Target, a putative glutathione transferase from Pentapetalae: MKIFPPIVDALCSEGKEQEEAIVKARENLKYLQEELKGKKFFAGKQIGFADIALRWLAHHENVFEEEAASMKLIAEAEFPLLSQWQKTLSDAPIFKENWPPKDKLVTKFQAIHEHELVKKLKKGAPK

Starting minibinder, 85 residues: SKYAEKKAKKALDEIEAMIYKKADKFEGKEFSYEDQKLQFILLNNTMESFLDWLMTAKNDPDATEEFLESLEKEMEKNFEEFKKQ

Backbone model:
């Protein structure tokens, strides 16, 4: 299962290309959500390595979705288990105490998004 | 370029596979708060390097290969440090 490539494609694109990447990302997220059935955490009853790694990556994508691109990848109606998992982990002391500042992440994601779009406009845009 | 993009996508696949492989090794193991904090700090450093790669090196295939090798070593080091605890 390849979750990261379509998310990176969505970060680095806009318009139809971005929409297609989001569709593929959501298809892959359905498989990840199936893994949570019957579990509180991906590791089972307690937070494990998989939860830490996946929550870290999902948090960075949520910041991009909400603040840089004004869209939502993990909507609660489509992904109730993943959404609840994200909320549960957001309240855990490890994440509350150790997240980097949100404004710093927003700035970095906006810079990456804009940098990639400028490169594509220079290659394909009429001048 | 097209070659650099292919290398970058392969690197993402390998990163994801490493995460799943390591999670399988630690299936059923309980994480103390200190273990969680260590892994969080190490993964945060890894993510900062990943974001810098996206911004600067993604379009250079030699830099992408060097980044992938460095990331694999960092991920292995993170797991070995967890196992020592």
């Amino acid at each position: 299962m390849k979750i990261f490539p379509p998310i990176v494609d969505a970060l680095c694109s806009e318009g139809k290309e971005q929409e297609e990447a989001i569709v593929k990302a959501r298809e892959n997220l359905k498989y990840l959500q199936e893994e949570l059935k019957g579990k509180k955490f991906f590791a089972g009853k307690q937070i494990g390595f998989a939860d830490i790694a996946l929550r870290w990556l999902a948090h960075h994508e949520n910041v991009f979705e909400e603040e840089a691109a004004s869209m939502k990848l993990i909507a609660e109606a489509e992904f109730p288990l993943l959404s609840q998992w994200q909320k549960t982990l957001s309240d855990a002391p490890i994440f509350k105490e150790n997240w980097p500042p949100k404004d710093k992440l927003v700035t970095k994601f906006q810079a990456i998004h804009e940098h990639e779009l400028v490169k594509k406009l220079k290659k394909g845009a009429p001048k | 370029s097209k070659y650099a993009e292919k290398k970058a996508k392969k690197a993402l696949d390998e990163i994801e596979a490493m995460i799943y492989k390591k999670a399988d090794k630690f299936e059923g193991k309980e994480f103390s708060y200190e273990d969680q904090k260590l892994q969080f700090i190490l993964l945060n450093n890894t993510m900062e390097s990943f974001l810098d790669w996206l911004m600067t090196a993604k379009n250079d295939p030699d830099a992408t290969e060097e980044f992938l090798e460095s990331l694999e070593k960092e991920m292995e080091k993170n797991f070995e440090e967890f196992k020592k605890q």

The site is largely hydrophobic, with charged edges. Binder helix 1 lies against target K2 to V8, the following loop covers target F49 and I52, and helix 2 runs from target I94 past W56 to K108 and I112. All structures and outcomes here are computed predictions, untested by experiment.

## E30P

E30P leaves predicted binding about the same. This loop glutamate only grazes target Q46, and proline makes no lasting contact, so little seems to be at stake. The starting design remains the current lead.

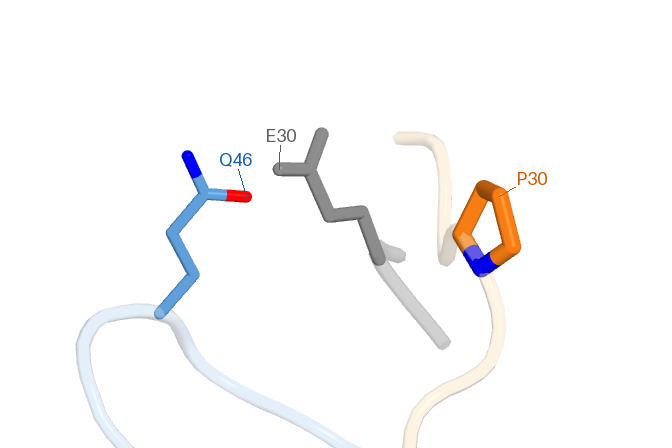
E30P beside target Q46, with the old side chain gray, the new one orange and target residues blue. In every panel, a dashed line is a polar contact in that particular model; some don't hold up in repeat predictions, and the text doesn't count them.

## I19W+E30M+Y33S

I19W+E30M+Y33S is expected to be a weaker binder. In the lead, I19 rests on target F4, while Y33 lies against target P93 and I94 and hydrogen-bonds to E97. The mutant cannot be placed reliably. Tryptophan may crowd helix 1 and serine may fall short of tyrosine's partners, but their effects cannot be separated.

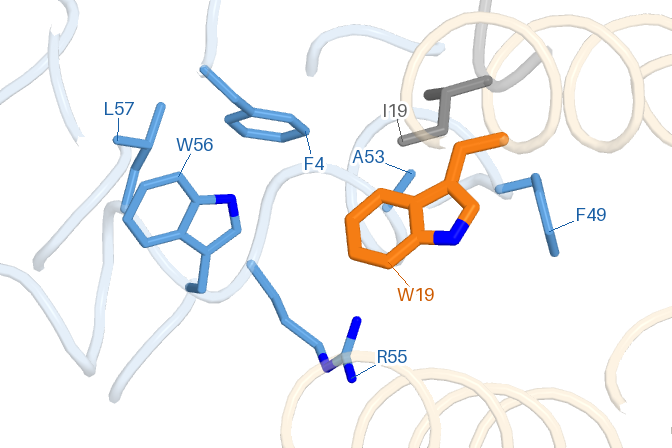
I19W among target F4, F49, A53 and W56.

## I19V+K22M+F31L

I19V+K22M+F31L comes out behind in the prediction. The original residues touch target F4 (from I19), F49 (from K22), and G48, F49 and I52 (from loop residue F31). The new pose is uncertain, though smaller side chains at 19 and 31 could leave this hydrophobic patch underfilled.

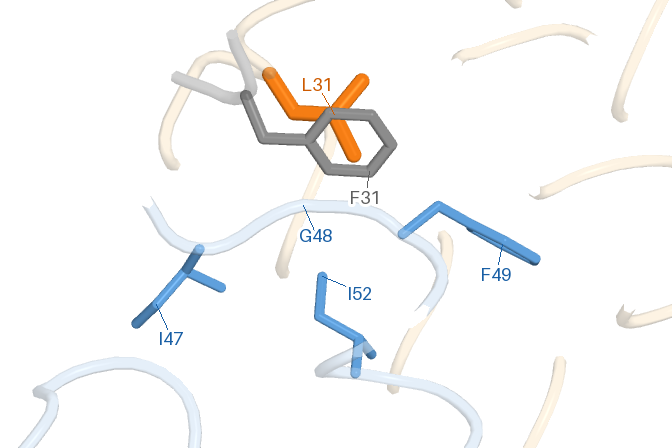
F31L with target I47, G48, F49 and I52.

## Q36M+F40N+L54P

Q36M+F40N+L54P, all in helix 2, is a predicted loss. Binder Q36 normally meets target I47, I52 and I94, binder F40 nestles among I52, I94, F95, N98 and W99, and binder L54 touches I112. No dependable pose emerges. Putting a small polar residue in a mostly hydrophobic pocket is one plausible cause, and putting proline within a helix is another.

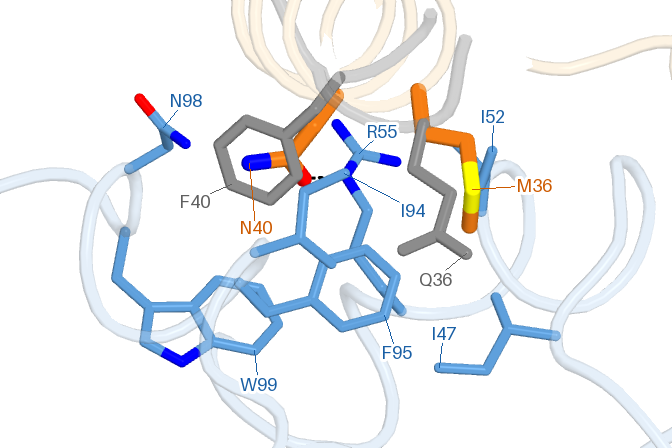
F40N and Q36M near target I47, I52, I94, F95 and W99.

## Y20F+E65D+K84N

Y20F+E65D+K84N brings a large predicted gain and becomes the current lead. In helix 1, Y20 only skims target M1 and I3, whereas F20 settles against target F4, A50 and L54. Removing the hydroxyl probably lets the ring enter a nonpolar spot. Binder positions 65 and 84, in helix 3, have no stable target contact before or after. That makes Y20F the easiest explanation, although no mutant isolates it.

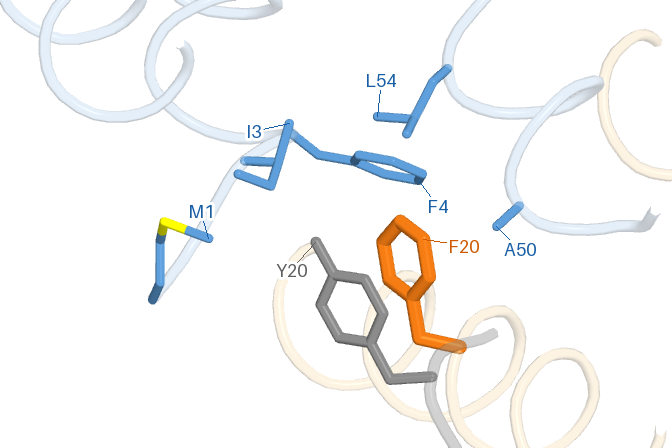
Y20F with target M1, I3, F4, A50 and L54.

## Q39L

Q39L is predicted to diminish binding. Leucine keeps this helix 2 position against target F49 and adds I52, but binder A23 loses its contact with target A50. The branched side chain may disturb nearby packing, so an added hydrophobic contact is not automatically a benefit.

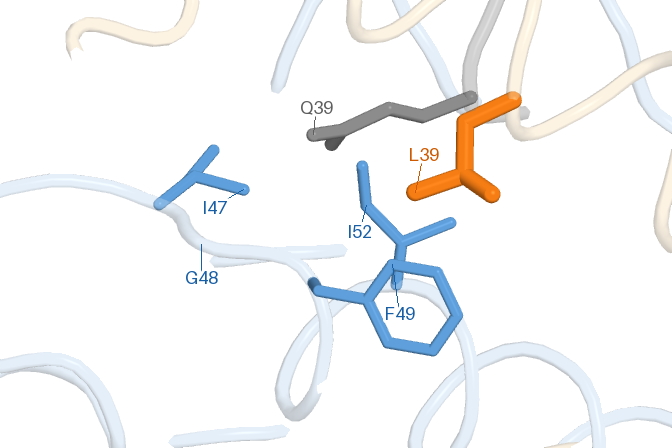
Q39L beside target F49 and I52.

## D13E+E16V+Q36H

D13E+E16V+Q36H comes out far behind in the prediction. In the lead, D13 touches target K2, E16 hydrogen-bonds to the backbone of target I3 and F4, and Q36 bonds to the backbone of target I47. The mutant has no trustworthy pose. Valine cannot make glutamate's side-chain hydrogen bonds, but any of the mutations could contribute.

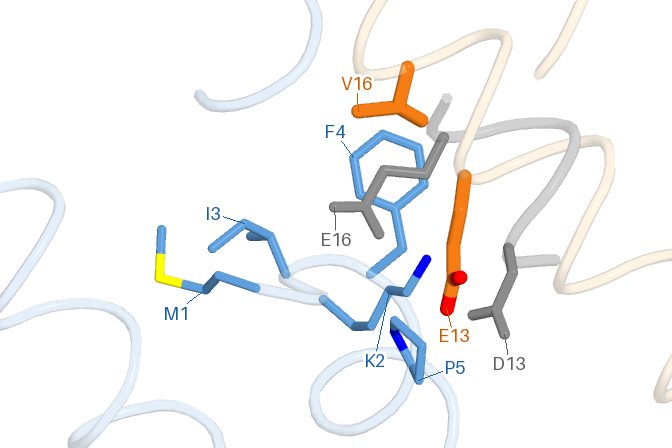
E16V and D13E near target K2, I3 and F4, with the mutant laid onto the earlier pose.

## E16S

E16S alone is expected to be a much weaker binder. Glutamate reaches from helix 1 to lie along target K2, I3 and F4 and bond to their stretch of backbone. With serine, the complex is no longer modelled with confidence. Polarity alone is apparently insufficient, and the position probably needs glutamate's reach and carboxylate, which valine also lacks.

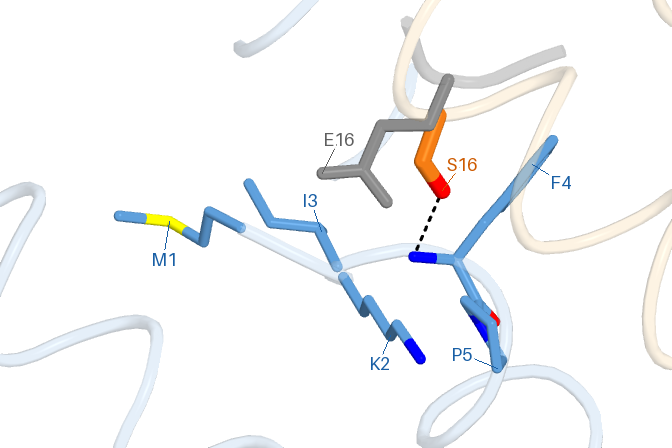
E16S beside target residues M1 through P5.

## K29M+E48R+L51Y

K29M+E48R+L51Y gives a large predicted loss. Binder K29 hardly reaches target Q46 from the loop, but in helix 2, E48 touches target W56 and L51 sits among W56, K108, F109 and I112. The mutant's placement is unresolved. Arginine might repel target K108, or tyrosine might be too bulky.

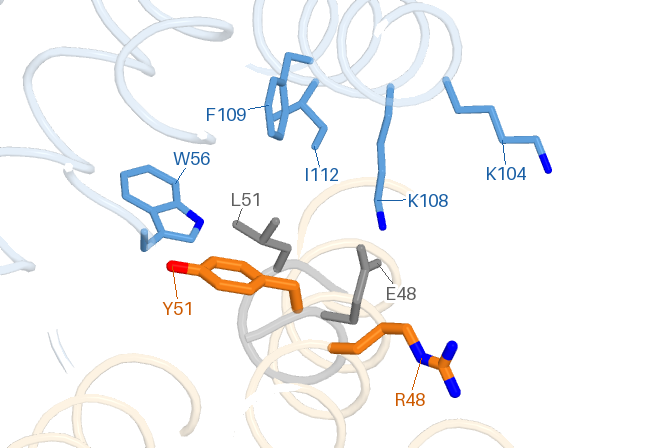
L51Y and E48R with target W56, K108, F109 and I112.

## T64S

T64S is predicted to boost binding greatly and is carried into the current lead. Neither residue at this loop position holds a target contact, yet the pose shifts. Binder E48 gains a hydrogen bond to target H60, and binder L54 meets target C12. Meanwhile, binder F20 leaves target L54, binder A23 leaves F49 and A50, and binder E5 approaches the like-charged target E17. These mixed changes do not clearly explain the gain.

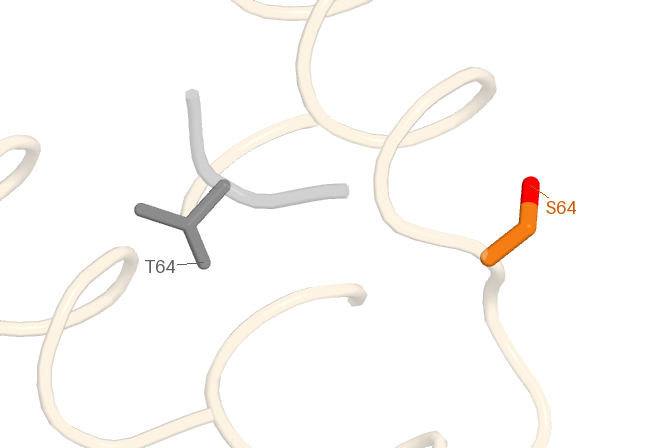
T64S with the old binder laid onto the new pose and no target residue close enough to draw.

## N59S

N59S makes no real difference in the prediction and is not kept. In helix 2, asparagine hydrogen-bonds to the backbone of target C12. Serine instead touches target I112, H115 and E116, bonding to the last, which looks like an even trade.

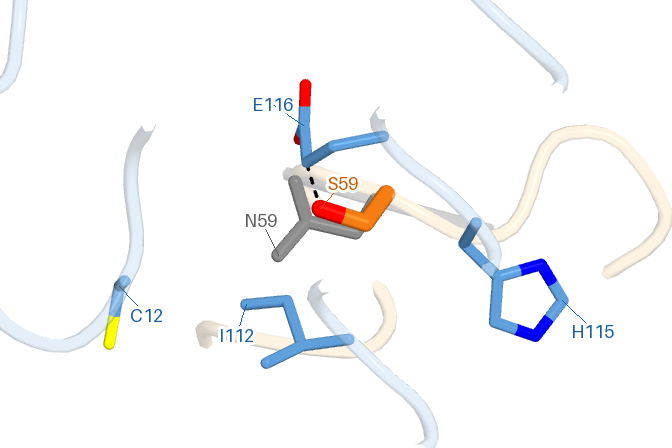
N59S with target C12, I112, H115 and E116.

## K58Q

K58Q comes out level in the prediction, so the lead stands. The helix 2 lysine lies against target C12 and S13 and forms a salt bridge with E17, while glutamine merely brushes C12. The bridge seems to add little, as is common where water competes for the charges.

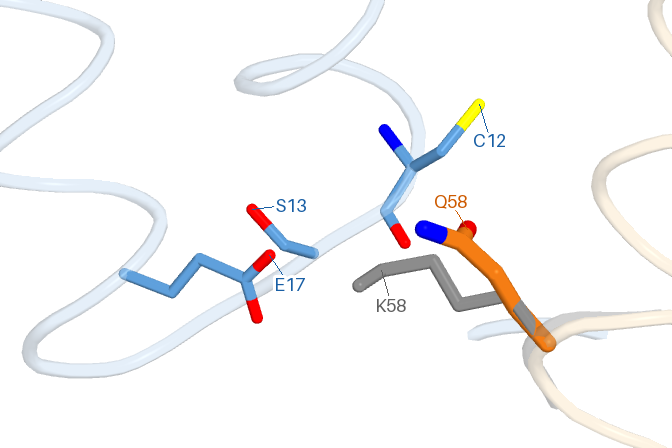
K58Q near target C12, S13 and E17.

## D13E+E16A+F40R

D13E+E16A+F40R is predicted to diminish binding sharply. Binder E13 still touches target K2 but lacks the salt bridge, and A16 loses the backbone hydrogen bonds. Binder R40 keeps target I52 while giving up F95, N98 and W99, and binder Y33 loses its bond to N98. Given E16S, position 16 could explain much of this, though a charge at the aromatic pocket probably hurts too.

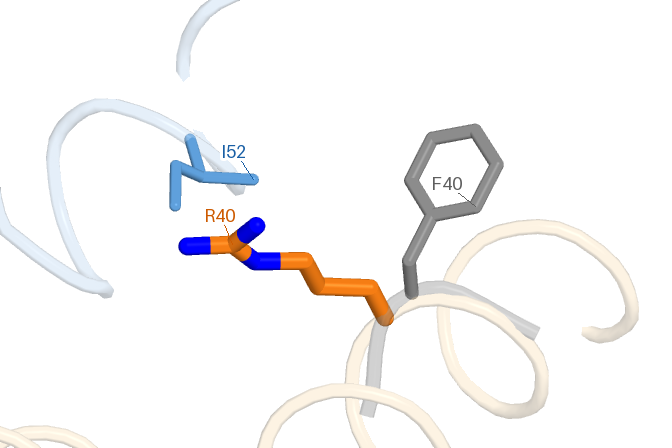
F40R beside target I52, with the old binder laid onto the new pose.

## Q39R

Q39R is expected to be a weaker binder. Arginine contacts target F49 as glutamine does, while binder F20 picks up target I3 and binder N44 picks up P100. The contacts do not explain the loss, but with leucine also behind, glutamine may simply fit this space better.

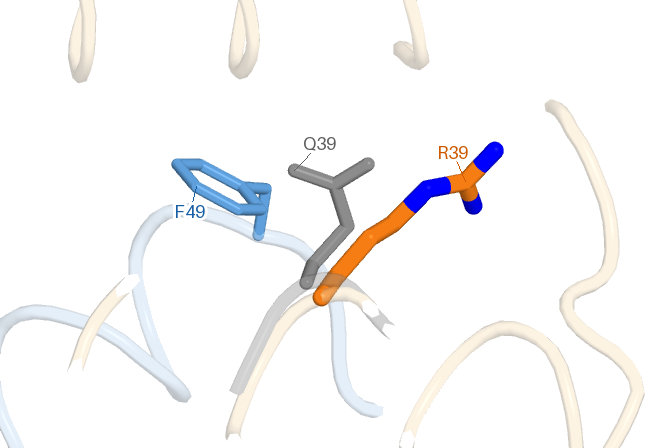
Q39R against target F49.

## M47K

M47K falls far behind in the prediction. Both side chains reach target W56 from helix 2, but with lysine, binder L43 and L51 lose their contacts with that ring. A charge in this hydrophobic cluster likely disrupts its neighbours as well.

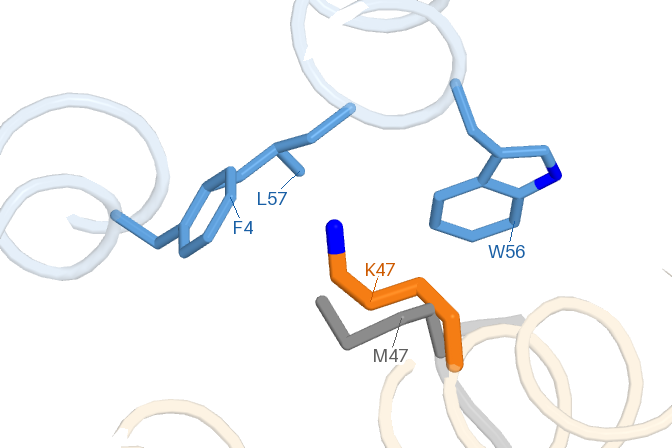
M47K with target F4, W56 and L57.

## F82Y

F82Y results in a predicted loss. Either ring reaches from helix 3 to target F49, so the contacts show no clear cause. The added hydroxyl may be costly to bury.

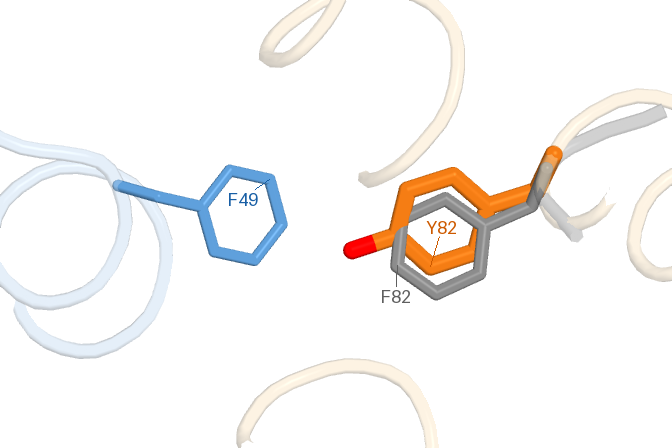
F82Y next to target F49.

## F31Y

F31Y comes out behind in the prediction. Tyrosine retains target G48 and I52 but exchanges packing against F49 for a hydrogen bond to its backbone. New contacts elsewhere, including a salt bridge from binder K9 to target E17, do not compensate. Nonpolar coverage of F49 appears to matter more.

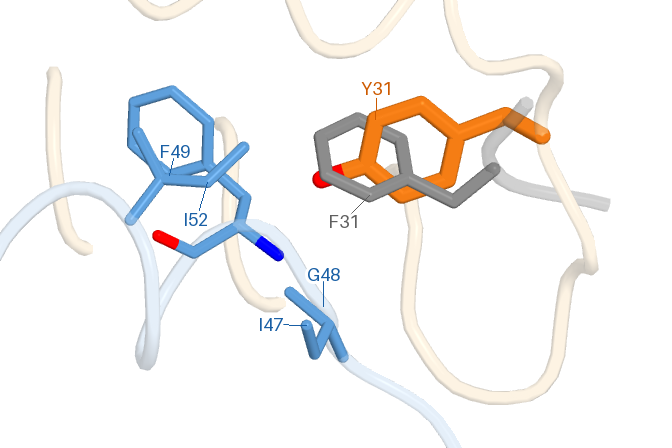
F31Y among target I47, G48, F49 and I52.

## What the target favors

The best design carries Y20F+T64S+E65D+K84N, has a confidently modelled interface, and is expected to be a much stronger binder than the start: SKYAEKKAKKALDEIEAMIFKKADKFEGKEFSYEDQKLQFILLNNTMESFLDWLMTAKNDPDASDEFLESLEKEMEKNFEEFKNQ

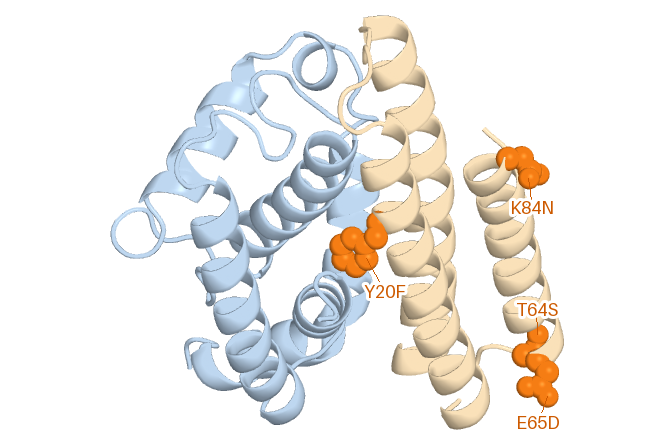
The final complex, with the target pale blue, the binder pale orange and the mutated side chains as orange spheres.

The predictions favor glutamate at binder position 16 to hold the backbone of target I3 and F4, with hydrophobic L12 and I19 alongside. Around target F49, they prefer phenylalanine over tyrosine at binder 31 and 82, and glutamine over leucine or arginine at 39. Target W56 suits uncharged, hydrophobic cover from binder M47, flanked by L43 and L51. Binder F40 fills the pocket by target I52, F95 and W99, though it is only ever changed in combination.

They also favor S64 and the set containing F20, for reasons the final contacts leave unclear, and they tolerate the substitutions tried at binder 30, 58 and 59. The changes to avoid, by these predictions, are shortening E16, putting charge into the hydrophobic core, and adding hydroxyls to the rings that cover target F49.